The target is a CBM-cenC domain-containing protein from Flammeovirga yaeyamensis, possibly just one domain of it.

Target sequence: MGDWETTGKVKLMTKKGSFDGQNHIKLSPNSEATISKTIKLKPNTTYILSAYARLPNSDGKTIYENGWLGVKNYGAGQQPIIKYFKNDWYRQSILFTTGSNANKTLVYFTNKWKKHEVRVDHFELIESPSLKDSSI

The binder is an antibody Fv that starts as: VH: EVQLVESGGGLVQPGGSLRLSCAASGFIFSLYIIHWVRQAPGKGLEWVASINAYFGETSYADSVKGRFTISADTSKNTAYLQMNSLRAEDTAVYYCARTDLSIGGIGFDYWGQGTLVTVSS VL: DIQMTQSPSSLSASVGDRVTITCRASQSIGNDLAWYQQKPGKAPKLLIYSASTLFSGVPSRFSGSRSGTDFTLTISSLQPEDFATYYCQQTFNGPLEGGTFGQGTKVEIK

Predicted complex (target, then binder):
Amino acid sequence: MGDWETTGKVKLMTKKGSFDGQNHIKLSPNSEATISKTIKLKPNTTYILSAYARLPNSDGKTIYENGWLGVKNYGAGQQPIIKYFKNDWYRQSILFTTGSNANKTLVYFTNKWKKHEVRVDHFELIESPSLKDSSI
Amino acid sequence: EVQLVESGGGLVQPGGSLRLSCAASGFIFSLYIIHWVRQAPGKGLEWVASINAYFGETSYADSVKGRFTISADTSKNTAYLQMNSLRAEDTAVYYCARTDLSIGGIGFDYWGQGTLVTVSS
Amino acid sequence: DIQMTQSPSSLSASVGDRVTITCRASQSIGNDLAWYQQKPGKAPKLLIYSASTLFSGVPSRFSGSRSGTDFTLTISSLQPEDFATYYCQQTFNGPLEGGTFGQGTKVEIK
Repeated sequence: MGDWETTGKVKLMTKKGSFDGQNHIKLSPNSEATISKTIKLKPNTTYILSAYARLPNSDGKTIYENGWLGVKNYGAGQQPIIKYFKNDWYRQSILFTTGSNANKTLVYFTNKWKKHEVRVDHFELIESPSLKDSSI
Repeated sequence: EVQLVESGGGLVQPGGSLRLSCAASGFIFSLYIIHWVRQAPGKGLEWVASINAYFGETSYADSVKGRFTISADTSKNTAYLQMNSLRAEDTAVYYCARTDLSIGGIGFDYWGQGTLVTVSS
Repeated sequence: DIQMTQSPSSLSASVGDRVTITCRASQSIGNDLAWYQQKPGKAPKLLIYSASTLFSGVPSRFSGSRSGTDFTLTISSLQPEDFATYYCQQTFNGPLEGGTFGQGTKVEIK
């Protein structure tokens, strides 16, 4: 977990049970357990944030209890999130475009479940071109 | 301007196959989710399939799993719906649409004009 | 499975009327709801997303609200171009998992 910050009960887990045979992160229930990182990003630039997550106690149906991948402080007013709800490892992604000041962009994953853990792995942050850059 | 243009609709016999195309312009195709939504004559809207054009992840409605395949060719800014083992209940106007990944919970912000698929003997 | 129950199925109204359309979710979906307008022979157009946020270019006479699992689309003063069928869509499971649409509400001229 190195340079990531944590709140609530967060644990680094060994290869067994991980998405890709590497370590993964366990977020305990009922504390909004969170792993986060502050990153300096380029202004006016589009990024893709993604992660794999698994909800071991989910029945795979539509439920309100979930894990949230999110980003904020990227120089725009919206705070996009995406929710995880399946008991199998799968990817979700957020696309966001930074404003003029993205020097303290916060990326995070929070367990919103009261009763059950969430497991997360394989965070990626990928720079993508804007529409203006793609016109060539 | 954002445009989505469907093509490939037509008349096909039950059990037959058809491939629909959704040609996109005016946006960076690989940064969006592309959807197929259908509407049977006189009926409401039914989601069919979706693809994340960057990562290639797909999802399907239960009614079409195993019969329909969504794909994308980012070099051509085009999504496809391969429809196999067609049935009479697949008769509908097929729309393609997109979702902006940057705003979770946003519905389908731009739609094409639709292409009619008729499955009839 | 999340079911969306839309009411009424149709209504008749005059230009200038205040029109209200309701959509109820079978479970809590937060604000993950969109509203669409569809005219005959045309594709749907997005009006509102996230329950209450007006999509770019949509007239301000359209508004959306939420109370628990009940969602309301309001047209404050109906215009001739607003006679159409309106659909809600839940988007709770994210953009890759397609959402359930309501069955539609047809708004007709009285």

The site spans strands carrying hydrophobic residues such as I48, I82, L95 and I126 alongside K83, R91, Q92 and S93. Loops contribute I63, F85, K86 and the stretch around S128.

Binder residues take H: or L: for the heavy or light chain, target residues have no prefix, and numbering is sequential along each chain. All structures and binding effects here are computed predictions, and none comes from the bench. The starting design, our first parent sequence, cannot be placed reliably on the target.

## Mutant 1

All told, the H:E57Q + L:G94S + L:P95N mutant is predicted to bind more strongly, and it becomes the parent sequence. A defined pose emerges, with H:Q57 in CDR-H2 lying against R91 and hydrogen bonding to its backbone. In CDR-L3, L:N95 meets I82, while L:S94 makes no lasting contact. Replacing glycine and proline may reshape that loop, but the three contributions cannot be separated.

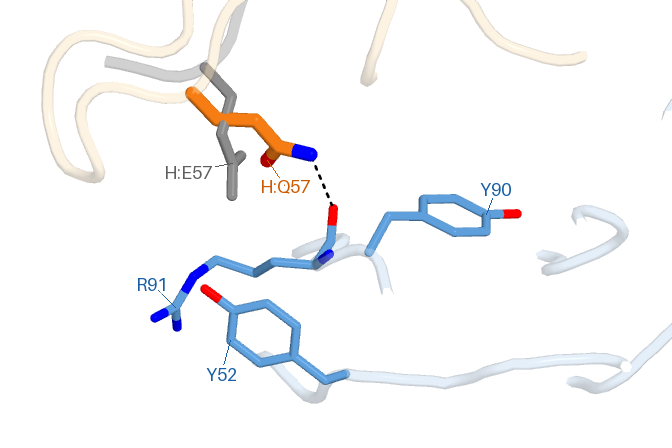
H:E57Q near Y52, Y90 and R91, with the old side chain gray, the new one orange and target residues blue. Each close-up shows one of several predicted models, with close polar atoms joined by dashes; the description keeps to bonds found in a majority of the models.

## Mutant 2

The H:L31A + H:F55Y mutant is expected to bind far less tightly than the parent sequence. Before, H:L31 rests against I48, L95 and S128, and H:F55 against I48, S50, R91 and I126. Afterwards, no reliable pose remains. Alanine probably gives up hydrophobic packing, and tyrosine's hydroxyl may be hard to bury.

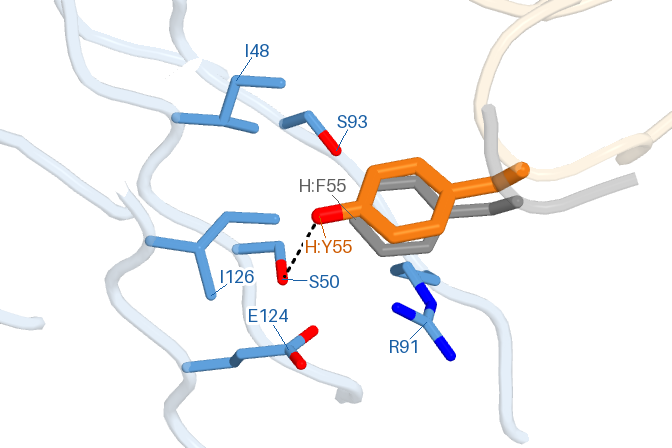
H:F55Y with target I48, S50, R91 and I126.

## Mutant 3

When you put H:Y54W + H:S102T + L:F92M into the binder, predicted affinity falls. In the parent, H:Y54 contacts I48 and I126, H:S102 contacts L95, and L:F92 sits among I63, K83 and F85. The mutant's placement is uncertain, so crowding by the larger heavy-chain residues and loss of the light-chain ring are only candidate causes.

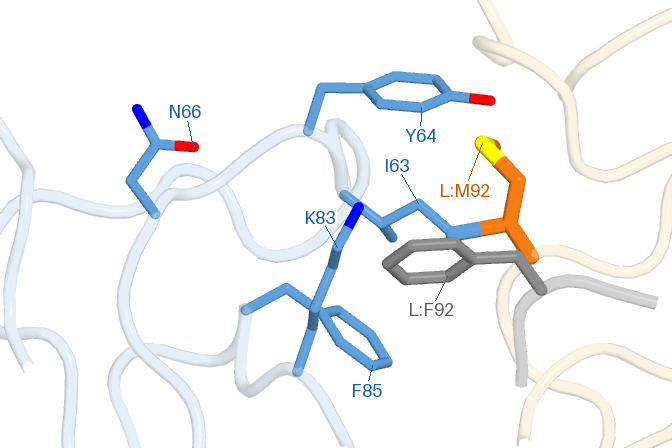
L:F92M with target I63, K83 and F85.

## Mutant 4

If we introduce H:Q57W + H:L101I, we see much looser modelled binding, with no dependable pose. Tryptophan is unlikely to reproduce glutamine's hydrogen bond to the R91 backbone. In CDR-H3, isoleucine branches closer to the main chain than leucine, which could spoil the fit against L95.

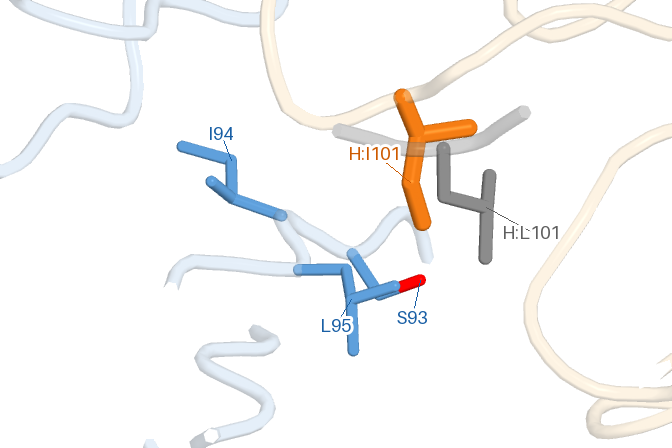
H:L101I beside target S93, I94 and L95.

## Mutant 5

Overall, H:F55L + H:S102T is predicted to bind much more weakly. The binder no longer settles in a clear position. Leucine remains hydrophobic but may not fill the ring's space between I48, R91 and I126, while threonine adds a methyl where serine already touches L95.

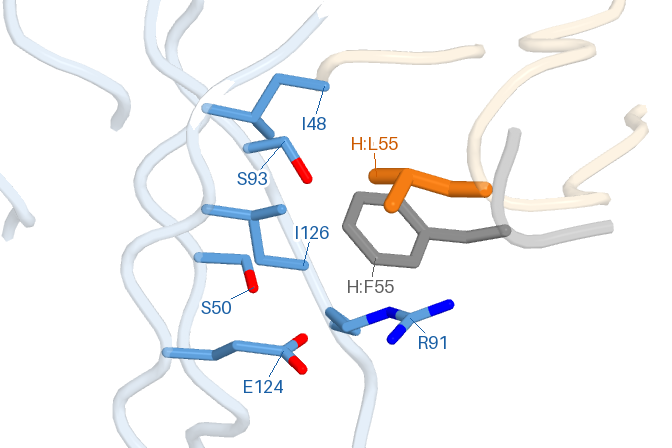
H:F55L among target I48, S50, R91 and I126.

## Mutant 6

Compared with the parent sequence, H:F55K + L:L96T is expected to bind far less tightly. Lysine would put a positive charge beside R91 and two isoleucines, plausibly a poor match. Threonine offers less hydrophobic surface where L:L96 meets Y90. Neither new residue can be placed with confidence.

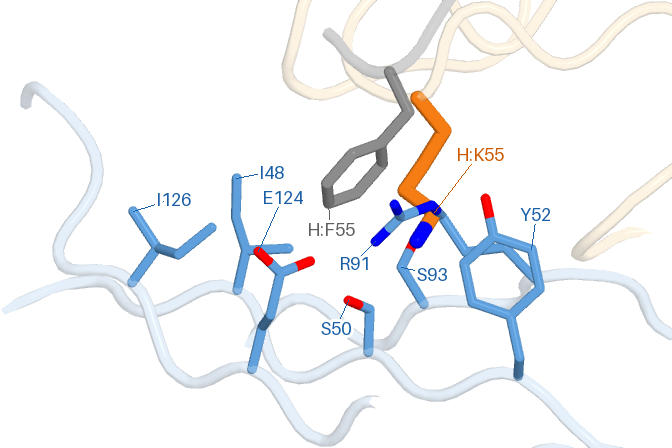
H:F55K laid onto the parent's pose, near target I48, R91, E124 and I126.

## Mutant 7

When you put in H:F55L + L:F92Y, computed affinity drops steeply and the pose becomes uncertain. Tyrosine adds a hydroxyl to the ring that lay against I63, K83 and F85. H:F55L has now fared badly with two different partners, which points toward the missing heavy-chain ring without proving it responsible.

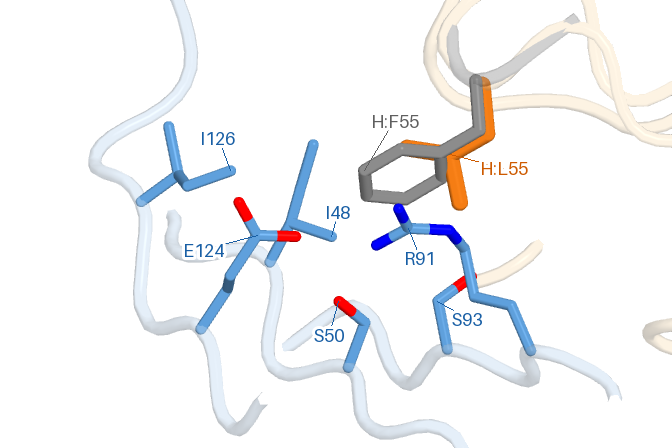
H:F55L laid onto the parent's pose, near target I48, R91 and I126.

## Mutant 8

Introducing H:F27I + H:S102D gives much looser predicted binding, without a trustworthy pose. H:F27 only grazes L131 in the parent, though it may support CDR-H1 internally. Aspartate in place of H:S102 would bring a charge against hydrophobic L95, probably at a desolvation cost.

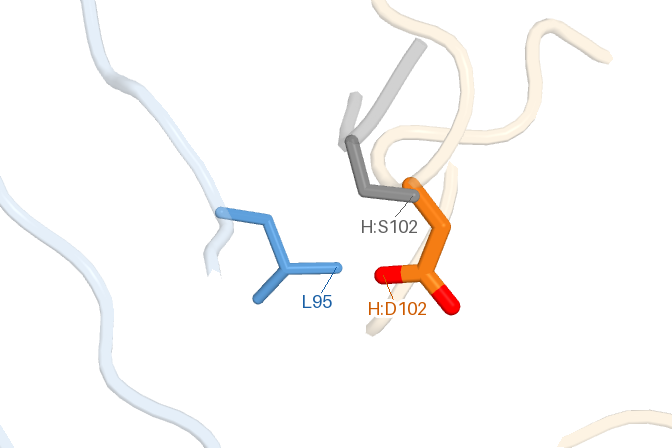
H:S102D laid onto the parent's pose, beside target L95.

## Mutant 9

All told, H:I28R + H:Q57E binds more strongly in the prediction and becomes the parent sequence. Where isoleucine lay against S130 and L131, H:R28 hydrogen bonds to the S130 backbone and reaches D133 and S134. H:E57 trades the backbone hydrogen bond for a salt bridge with R91.

The pose also shifts: L:N95 leaves I82 for Q92, bonding through its own backbone, and L:N93 loses F85. Either mutation, or the rearrangement, could underlie the gain.

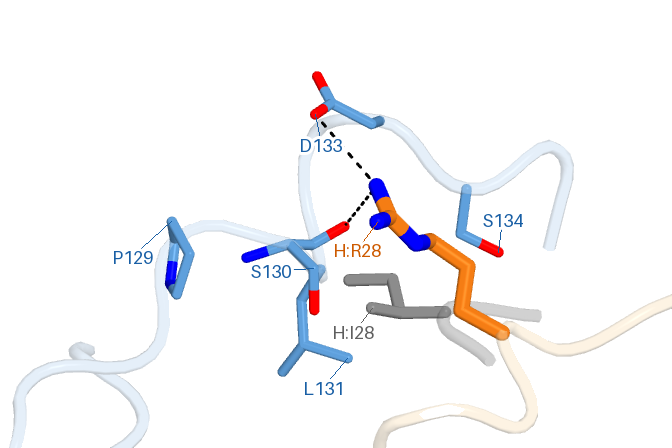
H:I28R with target S130, L131, D133 and S134.

## Mutant 10

The H:R28T + L:N95P mutant is expected to bind far less tightly than this parent, and it has no clear pose. Threonine is probably too short for arginine's loop contacts. Proline lacks both the backbone NH and the side-chain amide of L:N95, so it would likely disrupt the hydrogen bonds to Q92 and S93.

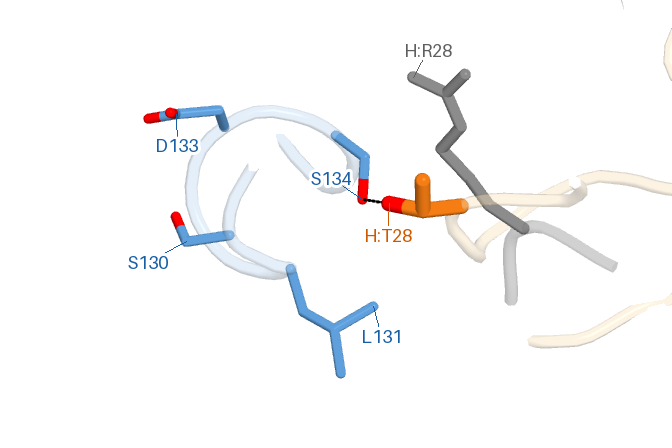
H:R28T with target S130, L131, D133 and S134.

## Mutant 11

When you put L:S94D + L:N95D into the binder, predicted affinity falls sharply. In the parent, both residues hydrogen bond to Q92, and L:N95 also bonds to the S93 backbone. The mutant cannot be positioned reliably. Adjacent carboxylates may repel each other, and they remove side-chain hydrogen bond donors.

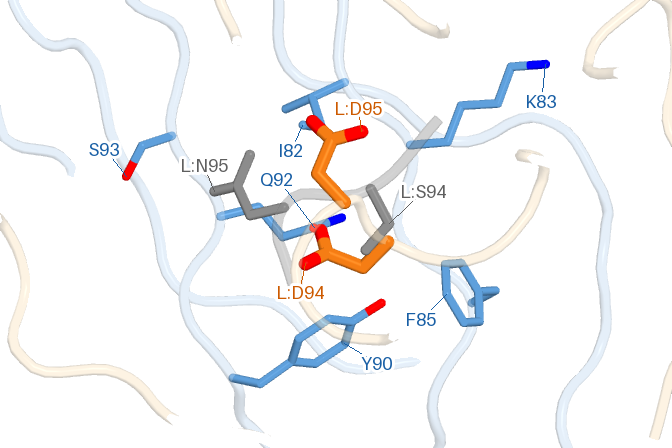
L:S94D + L:N95D laid onto the parent's pose, near target I82, F85, Q92 and S93.

## Mutant 12

If we introduce L:D32L + L:F92Y, modelled binding loosens. The salt bridge from L:D32 to K83 gives way to leucine packing against F85. L:Y92 keeps the F85 contact and adds I63 as the pose shifts. The extra packing apparently does not repay the lost charge pair.

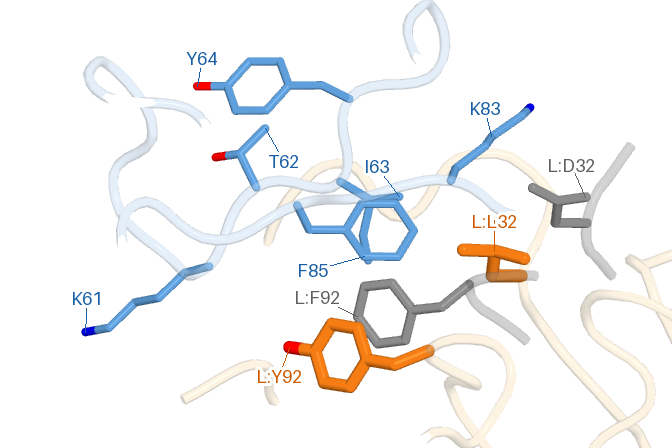
L:D32L + L:F92Y with target I63, K83 and F85.

## Mutant 13

Altogether, H:N52F + L:S28V is predicted to bind more strongly, and both mutations are carried forward. H:F52 packs against S93, which asparagine only brushed, while L:V28 exchanges a glancing contact with Y64 for one with I63. Elsewhere, H:R28 gains a hydrogen bond to S128 and L:I2 meets I63. Better filling over S93 is a plausible explanation, though it is not isolated.

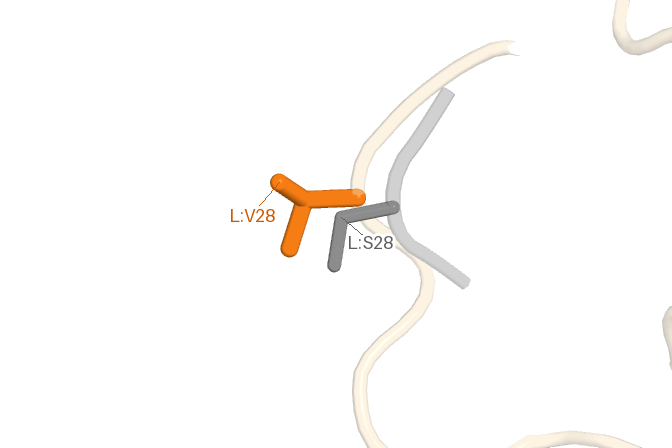
L:S28V, with no target residue near enough to draw.

## Mutant 14

The H:E57Q + L:I29A mutant is expected to bind more tightly than the parent sequence, and replaces it. Glutamine gives up the R91 salt bridge and restores the backbone hydrogen bond. L:A29 skims I63, whereas isoleucine had no persistent contact.

L:N93 gains packing against K83 and L:S94 bonds to Q92, while H:F55 loses I48 and L:I2 loses I63. Since both directions of the glutamate–glutamine swap accompany gains, its effect may depend on context, or the partner mutations may matter more.

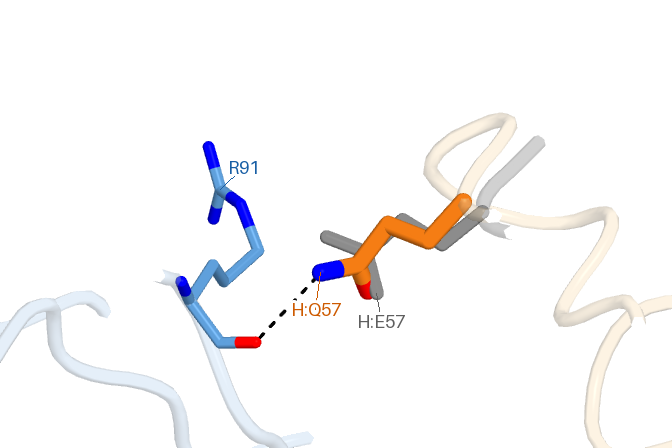
H:E57Q beside target R91.

## Mutant 15

When you put in H:R28I + H:Y32Q + L:F92Y, computed affinity roughly holds, and the parent sequence stays. H:I28 exchanges arginine's hydrogen bonds to S128 and the P129 backbone for packing along S130 and L131. H:Q32 makes a faint new contact with L95, L:Y92 adds F85 to I63, and L:I2 regains I63. These gains and losses may cancel.

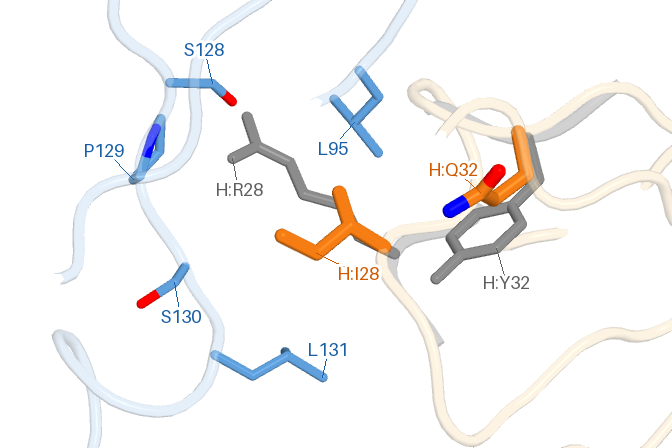
H:R28I + H:Y32Q with target L95, S128, S130 and L131.

## Mutant 16

Introducing H:F55Y + L:N93W + L:E97Y gives far looser predicted binding and no credible pose. The hydroxyl again lands on the ring that contacts R91 and I126. Tryptophan may disturb the main-chain hydrogen bond between L:N93 and K83, and replacing L:E97, which lies against F85, removes the charge that pairs with K86.

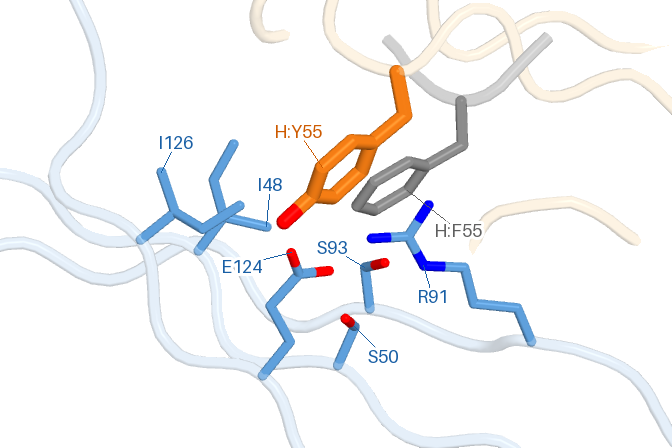
H:F55Y among target I48, R91, E124 and I126.

## Mutant 17

All told, H:R28I + L:V28S is predicted to bind about as well as the parent sequence, which is kept. Isoleucine again substitutes packing against S130 and L131 for hydrogen bonds. L:S28 grazes Y64 where valine had no stable contact, while L:I2 picks up I63 and L:F92 picks up F85. Both mutated positions seem tolerant of these alternatives.

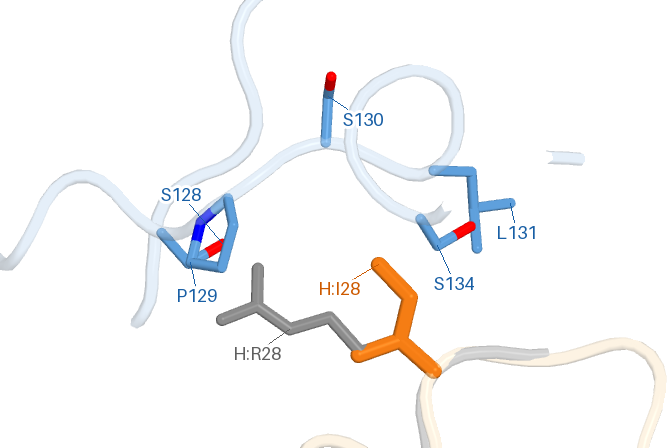
H:R28I with target S128, P129, S130 and L131.

## What the target wants

The best design is mutant 14: VH: EVQLVESGGGLVQPGGSLRLSCAASGFRFSLYIIHWVRQAPGKGLEWVASIFAYFGQTSYADSVKGRFTISADTSKNTAYLQMNSLRAEDTAVYYCARTDLSIGGIGFDYWGQGTLVTVSS VL: DIQMTQSPSSLSASVGDRVTITCRASQVAGNDLAWYQQKPGKAPKLLIYSASTLFSGVPSRFSGSRSGTDFTLTISSLQPEDFATYYCQQTFNSNLEGGTFGQGTKVEIK

It carries H:I28R + H:N52F + H:E57Q + L:S28V + L:I29A + L:G94S + L:P95N. Its modelled interface is well defined, and it is predicted to bind far better than the start.

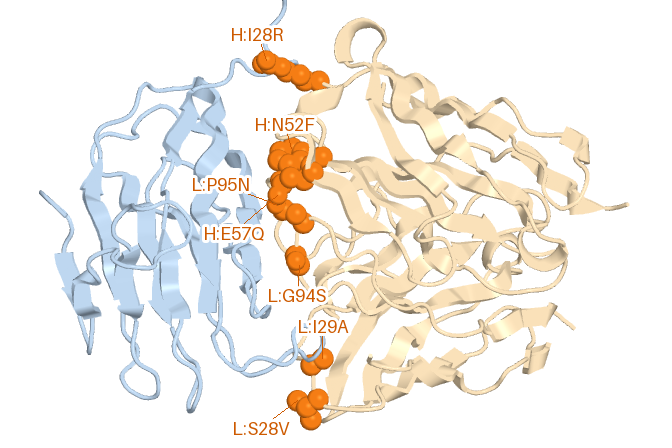
The final complex, with the target pale blue, the binder pale orange and side chains that differ from the start as orange spheres.

On the heavy chain, the predictions favor hydrophobic and aromatic cover for the strands: H:L31 and H:Y54 at I48, H:F52 at S93, and H:F55 at R91 and I126. H:L101 lies against I94 and pairs its backbone with L95, next to the small, uncharged H:S102. H:Q57 supplies a polar partner for R91, a role glutamate can also fill, and heavy position 28 accepts arginine or isoleucine.

On the light chain, they favor acidic L:D32 and L:E97 opposite K83 and K86, and an aromatic ring at position 92 against I63. Compact, neutral polar residues suit the adjoining loop, where L:N93, L:S94 and L:N95 hydrogen bond along K83, Q92 and S93.

The predictions most consistently disfavor replacing H:F55. They also argue against losing either light-chain salt bridge, placing aspartate at H:S102, L:S94 or L:N95, restoring proline at L:N95, or inserting tryptophan at H:Y54, H:Q57 or L:N93. Every mutant combines mutations, so each of these single-position preferences remains an inference.